Mutating a nanobody against a bacterial amidase

Our target is a bacterial N-acetylmuramoyl-L-alanine amidase, with this sequence: MNPKHTRHIKRIIIHCSASDFGDVKTIREWHKMRGFSDIGYHYVILNGFRKDGQYNASDDGLIEIGRPWWREGAHTKGHNADSIGICLIGNPKFIGQPEMWFTENQLESLKALVAALRIKFGIPLENIFGHNDFAPKICPGFKVEVVRREFFS

Our binder is a 122-residue nanobody, and it starts as: QVQLVESGGGLVQAGGSLRLSCAASGSTFGIVSMGWYRQAPGKQRELVAVISRLRITNYADSVEGRSTISSDNAKNTVYLQLSSLKPEDTAVYYCNANKRIVGTPYEFYNYWGQGTQVTVSS

In silico complex, binder last:
Amino acid sequence: MNPKHTRHIKRIIIHCSASDFGDVKTIREWHKMRGFSDIGYHYVILNGFRKDGQYNASDDGLIEIGRPWWREGAHTKGHNADSIGICLIGNPKFIGQPEMWFTENQLESLKALVAALRIKFGIPLENIFGHNDFAPKICPGFKVEVVRREFFS
Amino acid sequence: QVQLVESGGGLVQAGGSLRLSCAASGSTFGIVSMGWYRQAPGKQRELVAVISRLRITNYADSVEGRSTISSDNAKNTVYLQLSSLKPEDTAVYYCNANKRIVGTPYEFYNYWGQGTQVTVSS
Repeated sequence: MNPKHTRHIKRIIIHCSASDFGDVKTIREWHKMRGFSDIGYHYVILNGFRKDGQYNASDDGLIEIGRPWWREGAHTKGHNADSIGICLIGNPKFIGQPEMWFTENQLESLKALVAALRIKFGIPLENIFGHNDFAPKICPGFKVEVVRREFFS
Repeated sequence: QVQLVESGGGLVQAGGSLRLSCAASGSTFGIVSMGWYRQAPGKQRELVAVISRLRITNYADSVEGRSTISSDNAKNTVYLQLSSLKPEDTAVYYCNANKRIVGTPYEFYNYWGQGTQVTVSS
């Protein structure tokens, strides 16, 4: 057994960046300025805007790796030890439909990534959450429970 | 440019049913939702039902339980099944599509069809 790969992952928690742009490099810098040792998320799904106002279609829906999955994240207080944090680049203004805030490519990538992680870690459908399931926040801009069966099953 | 073509309107007796169709054509990439609005004479246009590309639906209170919106994404077509029709459902029904502007994070075009008349007789 490889000691680096001993985390017991039980859930997935979906977040948004609360920004119109970004990527792993950008979020790592923002988190370090806030006092984090590294980016708090394990995965980031891009919206095509690595920089404000500069769209690149090849980046739209791209999945980038943040903190390695075998390391505890820093994304959800009280729930980091046994979870994978996925961040969609986007800036939700209220809890609504996911298509309001995220591109079709981001949502397809999210679906594929969640399916892969569920198989890898044996995560049941009911253990797919949003940040707003654990804190009084808008993040990720929709209620995961509402879309769980149709989108993640 | 997106063109929306409605069909399926007409005259129906109270208690009857109708199925409205709306086909989108042209530059349909980036459509995130399609739906139906209606406008009765002297009233403001109001939401009836909307369906997202992920098939998340939302209904106005006045038609909840008596309507079903569905989609065929391969044909870029949405359907509205109306049942238990009442005279107050008489209106012009408009198809709407909301399309993301490519290269922008949160800007959308709204497209409207020409409308189809639904008349419910008592």

Residues are numbered sequentially along each chain, not by an antibody scheme. Every structure and outcome here is a model's prediction, and none has been tested in the laboratory.

The site spans the target's helical residues around Pro98 to Leu107 and Val146 to Phe151, plus nearby loops, and it mixes acidic side chains with hydrophobic ones. At the start, the binder's Val32 and Ser52 meet target Glu99, and its Arg53 pairs with target Glu104. Leu54 and Ile56 of CDR2 cover the target's Pro98, Val147 and Phe151, while CDR3 reaches its Asp20, Phe49 and Trp101. Each mutant is built on the best design so far, the incumbent, and compared with it.

We begin in the binder's CDR3 with Arg100 to Asn, Val102 to Leu, Gly103 to Ser and Tyr106 to Pro. Predicted recognition of the target is poorer than in the incumbent, and no reliable pose emerges. Arg100 had hydrogen-bonded to the backbone of target Glu99 and Phe102, and Tyr106 had rested against target Asp20, Asn91 and Trp101. Both losses are plausible causes, but the mutations cannot be separated here.

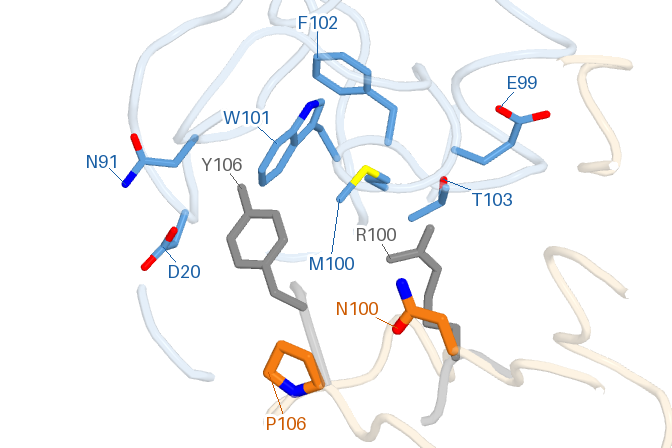
Tyr106 to Pro and Arg100 to Asn, overlaid on the incumbent's pose near target Asp20, Glu99 and Trp101, with old side chains gray, new ones orange and target residues blue. The close-ups each come from a single predicted structure, whose polar contacts are dashed; a bond that most other predictions lack is treated as absent in the text.

Now take Arg100 to Asn alone. It likely disfavors complex formation, and again the model cannot place the binder with confidence. Asparagine is shorter and uncharged, so it presumably cannot reach the target backbone as arginine does in this design.

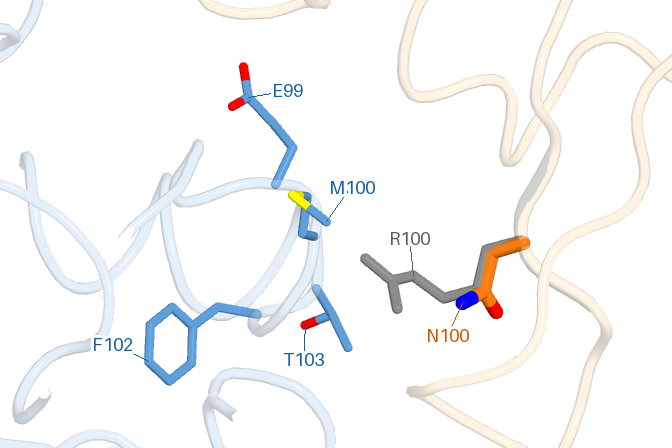
Arg100 to Asn, overlaid on the incumbent's pose beside target Glu99, Phe102 and Thr103.

Ser33 to Lys, in CDR1, is predicted to improve binding. Serine made no lasting contact, whereas lysine hydrogen-bonds to target Gln97 and lies along target Met100, so its length seems to be put to use. Elsewhere, the salt bridge to target Glu104 passes from the binder's Arg53 to its Arg100, and Tyr106 loses a hydrogen bond to the backbone of target Asn91. Lys33 joins the incumbent.

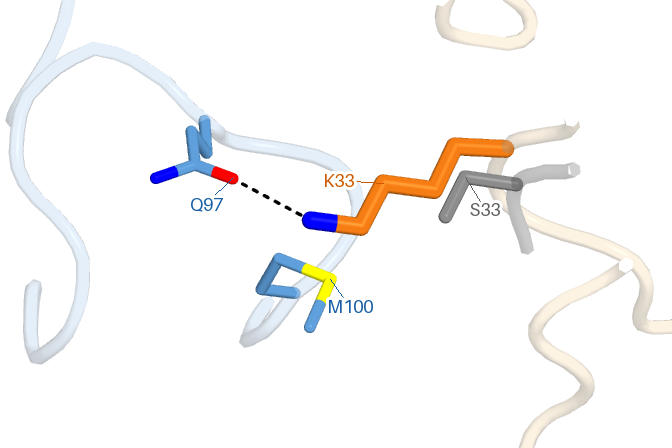
Ser33 to Lys, with target Gln97 and Met100.

The next mutant carries Gly30 to Phe, Lys33 to Gly, Arg55 to Lys and Arg100 to Gly. Predicted affinity falls sharply, with no dependable pose. The glycines remove the side chains that reached target Gln97 and Glu104, which may be explanation enough, although the new bulk at 30 and the altered partner for target Glu150 could contribute.

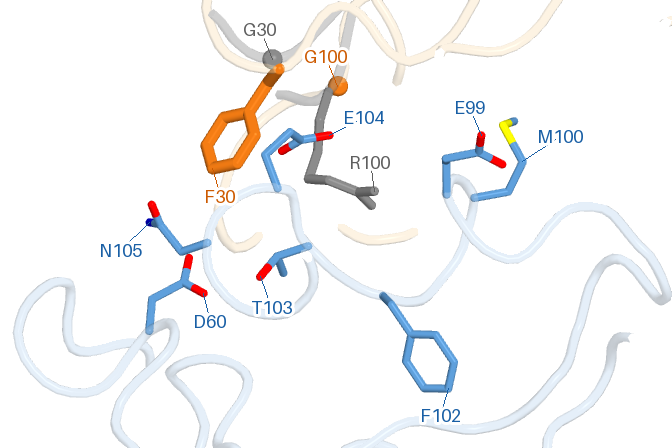
Arg100 to Gly and Gly30 to Phe, overlaid on the incumbent's pose near target Glu99, Phe102 and Glu104.

With Pro105 to Trp, in CDR3, predicted recognition is poorer than in the incumbent. Tryptophan keeps proline's contact with target Phe49 and adds one with target Asp20. So more contact need not help. Perhaps a large ring suits that acidic neighbor poorly.

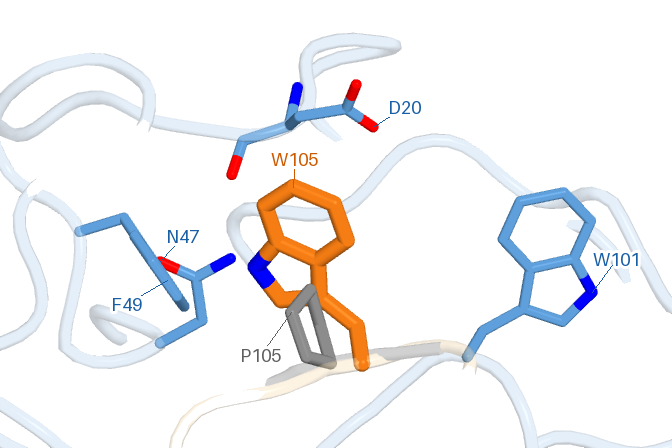
Pro105 to Trp, with target Asp20, Phe49 and Trp101.

Ser52 to Arg, in CDR2, likely disfavors complex formation strongly. The small serine had hydrogen-bonded to target Glu99. You might expect arginine to welcome a glutamate, but the model finds no convincing arrangement, which suggests there is too little room for it.

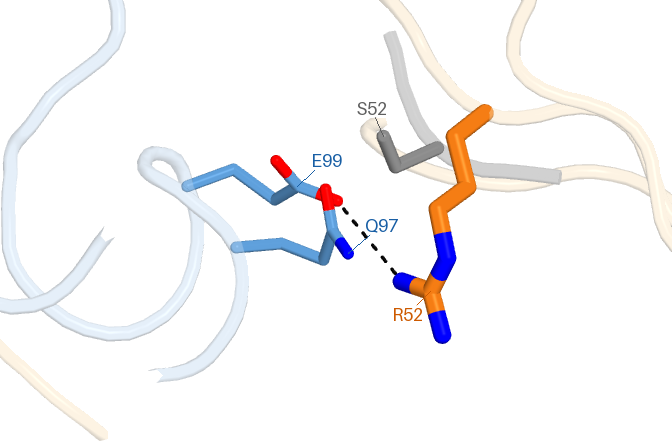
Ser52 to Arg, with target Gln97 and Glu99.

Gly103 to Ala, in CDR3, is predicted to impair binding. Both residues only graze target Phe49 and Tyr55, so the contacts do not explain the result.

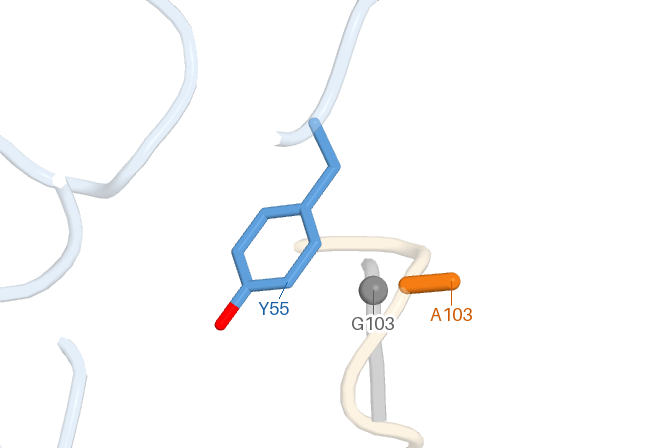
Gly103 to Ala, beside target Tyr55.

For Arg55 to Leu, in CDR2, predicted affinity increases over the incumbent. A salt bridge with target Glu150 gives way to simple packing against that residue, and the binder's Phe29 gains contact with target Asn105 and Glu108. Meanwhile Ser52 and the Arg53 backbone lose hydrogen bonds to target Glu99, and Leu54 leaves target Val147. A salt bridge exposed to water often contributes little, and a nonpolar residue may fit better here. Leu55 is carried forward.

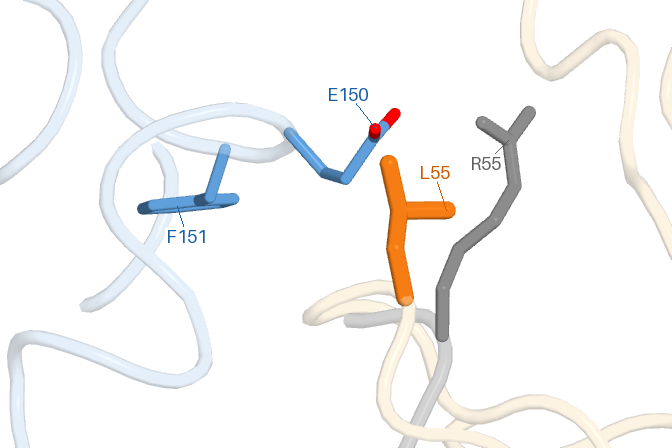
Arg55 to Leu, with target Glu150 and Phe151.

In the Phe29 to Tyr mutant, in CDR1, predicted recognition is poorer than in the incumbent. Phenylalanine lay against target Glu104, Asn105 and Glu108. Tyrosine stays against Glu104 and hydrogen-bonds to Asn105, but gives up the rest of that packing. In this setting, the new bond apparently does not cover the loss.

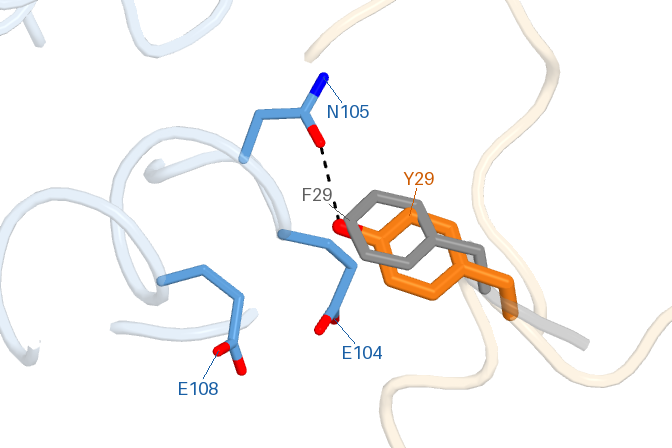
Phe29 to Tyr, with target Glu104, Asn105 and Glu108.

Together, Ile31 to Arg, Leu54 to Phe, Pro105 to Thr and Tyr106 to Asp are predicted to disfavor complex formation strongly. No trustworthy pose remains. Leu54 had nestled against target Pro98, Leu107 and Phe151, where a ring may not fit. Tyr106 had hydrogen-bonded to target Asp20, which an aspartate would tend to repel. Neither change can be singled out.

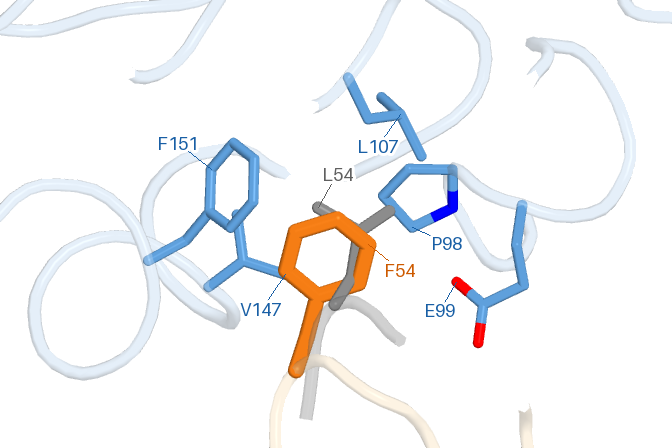
Leu54 to Phe, with target Pro98, Leu107, Val147 and Phe151.

Leu54 to Lys, by itself, is predicted to impair binding severely, and the model cannot settle on a pose. Leucine's partners, target Pro98, Leu107 and Phe151, are all nonpolar. Placing a charge among them probably means stripping away its water with nothing offered in return.

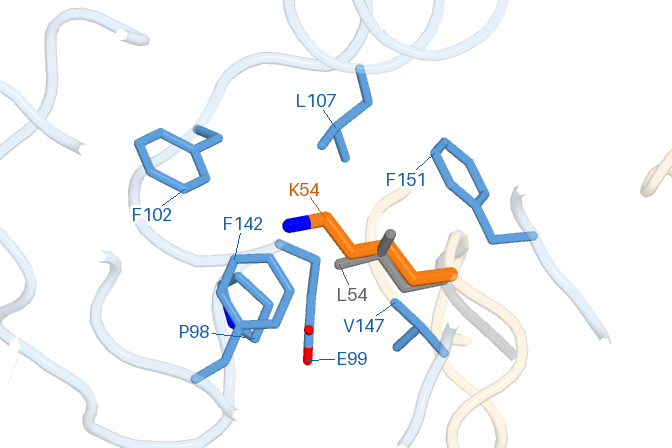
Leu54 to Lys, overlaid on the incumbent's pose among target Pro98, Leu107, Val147 and Phe151.

Next come Phe29 to Tyr, Leu55 to Phe, Gly103 to Met and Pro105 to Arg. Predicted affinity rises greatly. Tyr29 now hydrogen-bonds to target Asp60 and the backbone of target Asn105, while lying against Glu104 and Asn105. Phe55 extends from target Glu150 to Phe151, and Met103 settles against target Tyr55. Arg105 holds no steady contact, but the binder's Thr104 takes over target Phe49. Its Val32 also gains target Met100, and its Tyr106 gains target Phe94, while Arg100 loses its backbone hydrogen bonds and Arg53 a salt bridge with target Glu108.

Notice that Tyr29 was unfavorable alone. Its neighbors may now let it reach Asp60, but we cannot assign the gain to any one mutation. All four enter the incumbent.

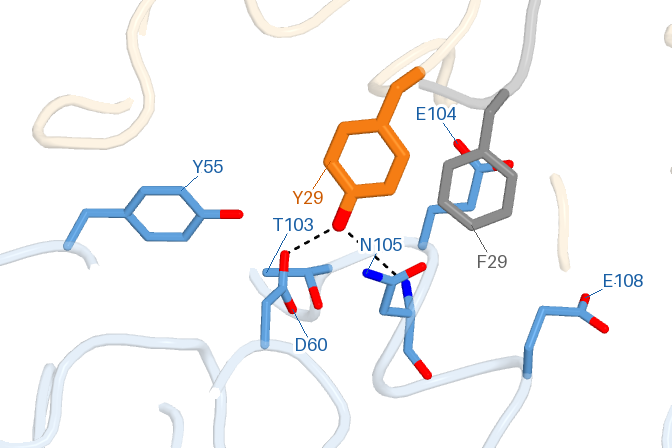
Phe29 to Tyr, with target Asp60, Glu104 and Asn105.

With Lys33 to Gly, Phe55 to Gly, Met103 to Gly and Tyr109 to Asp, predicted recognition is far poorer, and the pose becomes uncertain. The glycines delete Lys33's hydrogen bond to target Gln97 and salt bridge with Glu99, Phe55's cover of target Phe151, and Met103's contact with target Tyr55. Tyr109 had no stable partner. The combined loss of side chains is the likely cause.

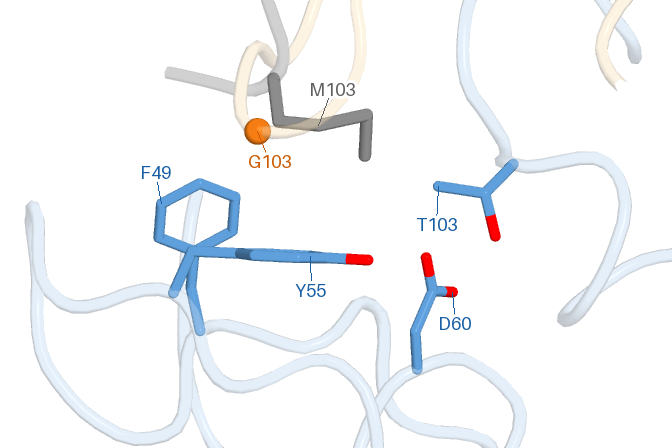
Met103 to Gly, with target Phe49, Tyr55 and Asp60.

Tyr29 to Lys, Leu54 to Ala, Phe55 to Ala and Phe108 to Leu likely disfavor complex formation heavily as a set. The model offers no secure placement. Alanines would leave much of the target's patch around Pro98 and Phe151 uncovered. The binder also loses the rings that met target Asn105, Phe94 and Met100, so the damage may be spread out.

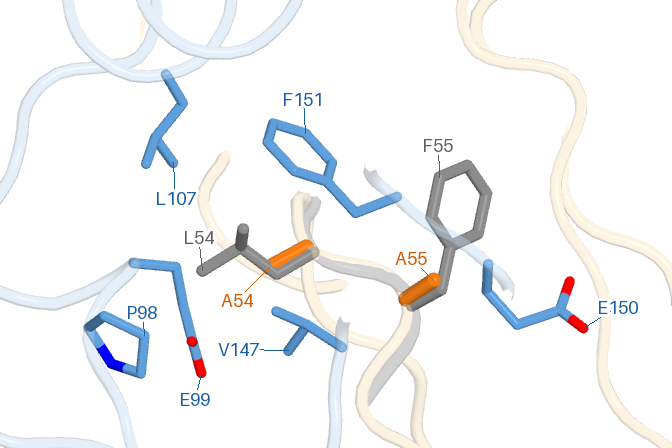
Leu54 to Ala and Phe55 to Ala, overlaid on the incumbent's pose near target Pro98, Glu150 and Phe151.

Tyr29 to Thr, Phe55 to Leu, Asn98 to Val and Phe108 to Tyr are together predicted to impair binding greatly, again without a credible pose. Threonine is probably too short to reach target Asp60, and Tyr108 brings a hydroxyl toward the nonpolar target Phe94 and Met100. Leu55 served in an earlier incumbent and Asn98 only brushed Met100, but their shares are unknown.

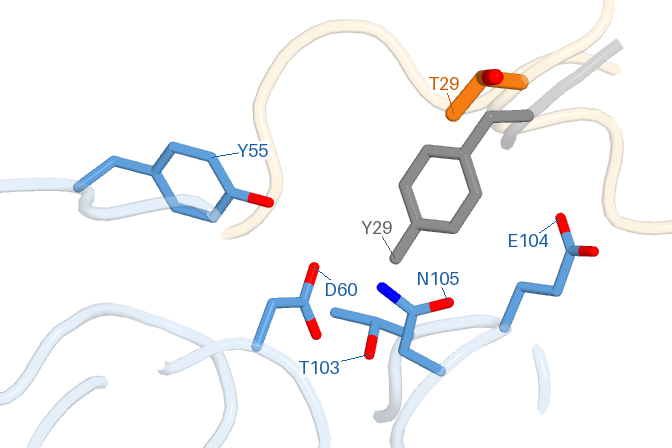
Tyr29 to Thr, with target Asp60, Glu104 and Asn105.

For Val32 to His, in CDR1, predicted affinity drops steeply. Valine fitted against target Glu99 and Met100, and histidine keeps only Glu99. Next door, the binder's Lys33 loses its packing and salt bridge with Glu99. The larger, more polar ring seems to disturb its neighbor as well as its own seat.

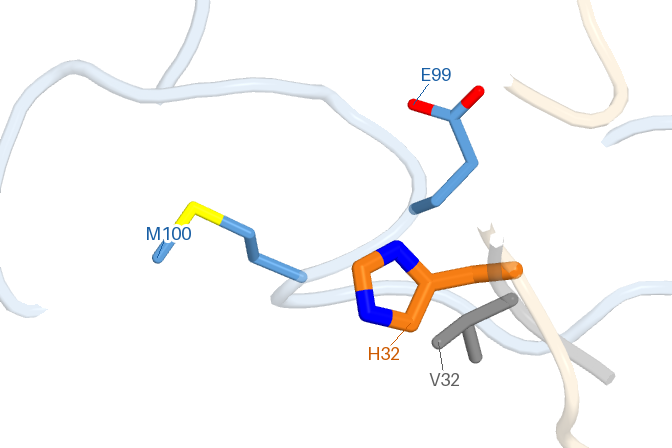
Val32 to His, with target Glu99 and Met100.

In the Phe55 to Gly mutant, predicted recognition is far poorer than in the incumbent. Glycine scarcely reaches target Glu150 and loses Phe151 altogether, and a new hydrogen bond from the binder's Arg100 to the backbone of target Met100 does not compensate. This isolates position 55 and argues that its nonpolar bulk matters.

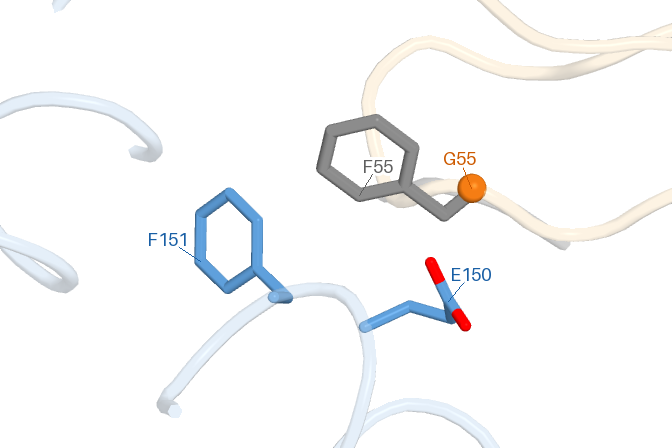
Phe55 to Gly, with target Glu150 and Phe151.

Tyr29 to Asn likely disfavors complex formation by a wide margin. Asparagine makes no sustained contact, so the hydrogen bonds to target Asp60 and Asn105 go, along with the packing on that side, although Lys33 regains target Met100. Being polar is evidently not enough, and the ring's reach and surface appear necessary.

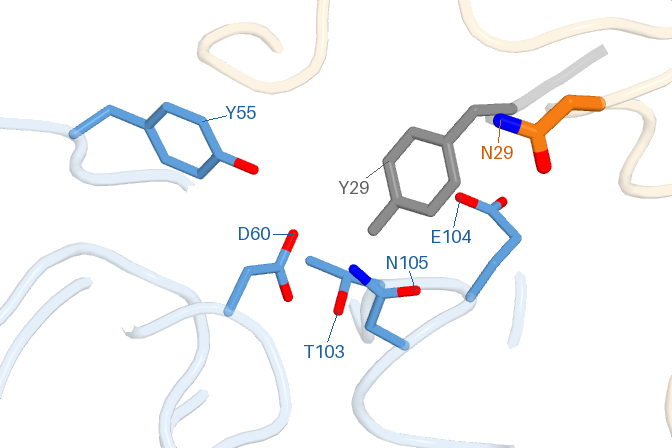
Tyr29 to Asn, with target Asp60, Glu104 and Asn105.

The best design overall therefore differs from the start by Phe29 to Tyr, Ser33 to Lys, Arg55 to Phe, Gly103 to Met and Pro105 to Arg. It is predicted to bind far better, with a confidently modelled interface, and its sequence is: QVQLVESGGGLVQAGGSLRLSCAASGSTYGIVKMGWYRQAPGKQRELVAVISRLFITNYADSVEGRSTISSDNAKNTVYLQLSSLKPEDTAVYYCNANKRIVMTRYEFYNYWGQGTQVTVSS

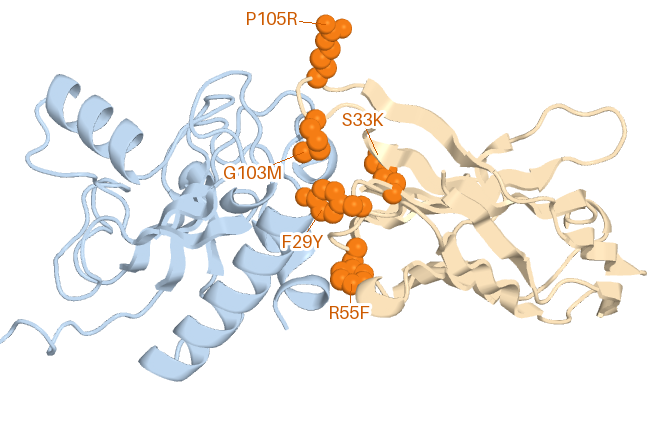
The whole final complex, with the target pale blue, the binder pale orange and the side chains that differ from the start as orange spheres.

So what does this target want? The predictions favor nonpolar cover of its Pro98, Leu107, Val147 and Phe151, supplied by the binder's Leu54, Phe55 and Ile56. Around target Gln97, Glu99 and Met100, they favor a compact valine at 32, a long lysine at 33 and a small residue at 52. They also favor an aromatic ring at 29, against target Glu104 and Asn105, with tyrosine suiting the design in which it reaches Asp60. In CDR3, the favored design sets Met103 against target Tyr55, and the rings of Tyr106 and Phe108 around target Phe94, though none of these was tested alone. Arg100 is worth keeping too, on the evidence of the starting design.

The predictions argue against a charge at 54, bulk at 32 or 52, tryptophan at 105, and short side chains at 29 or 55. Acidic as this site is, they reward a positive charge only where it fits.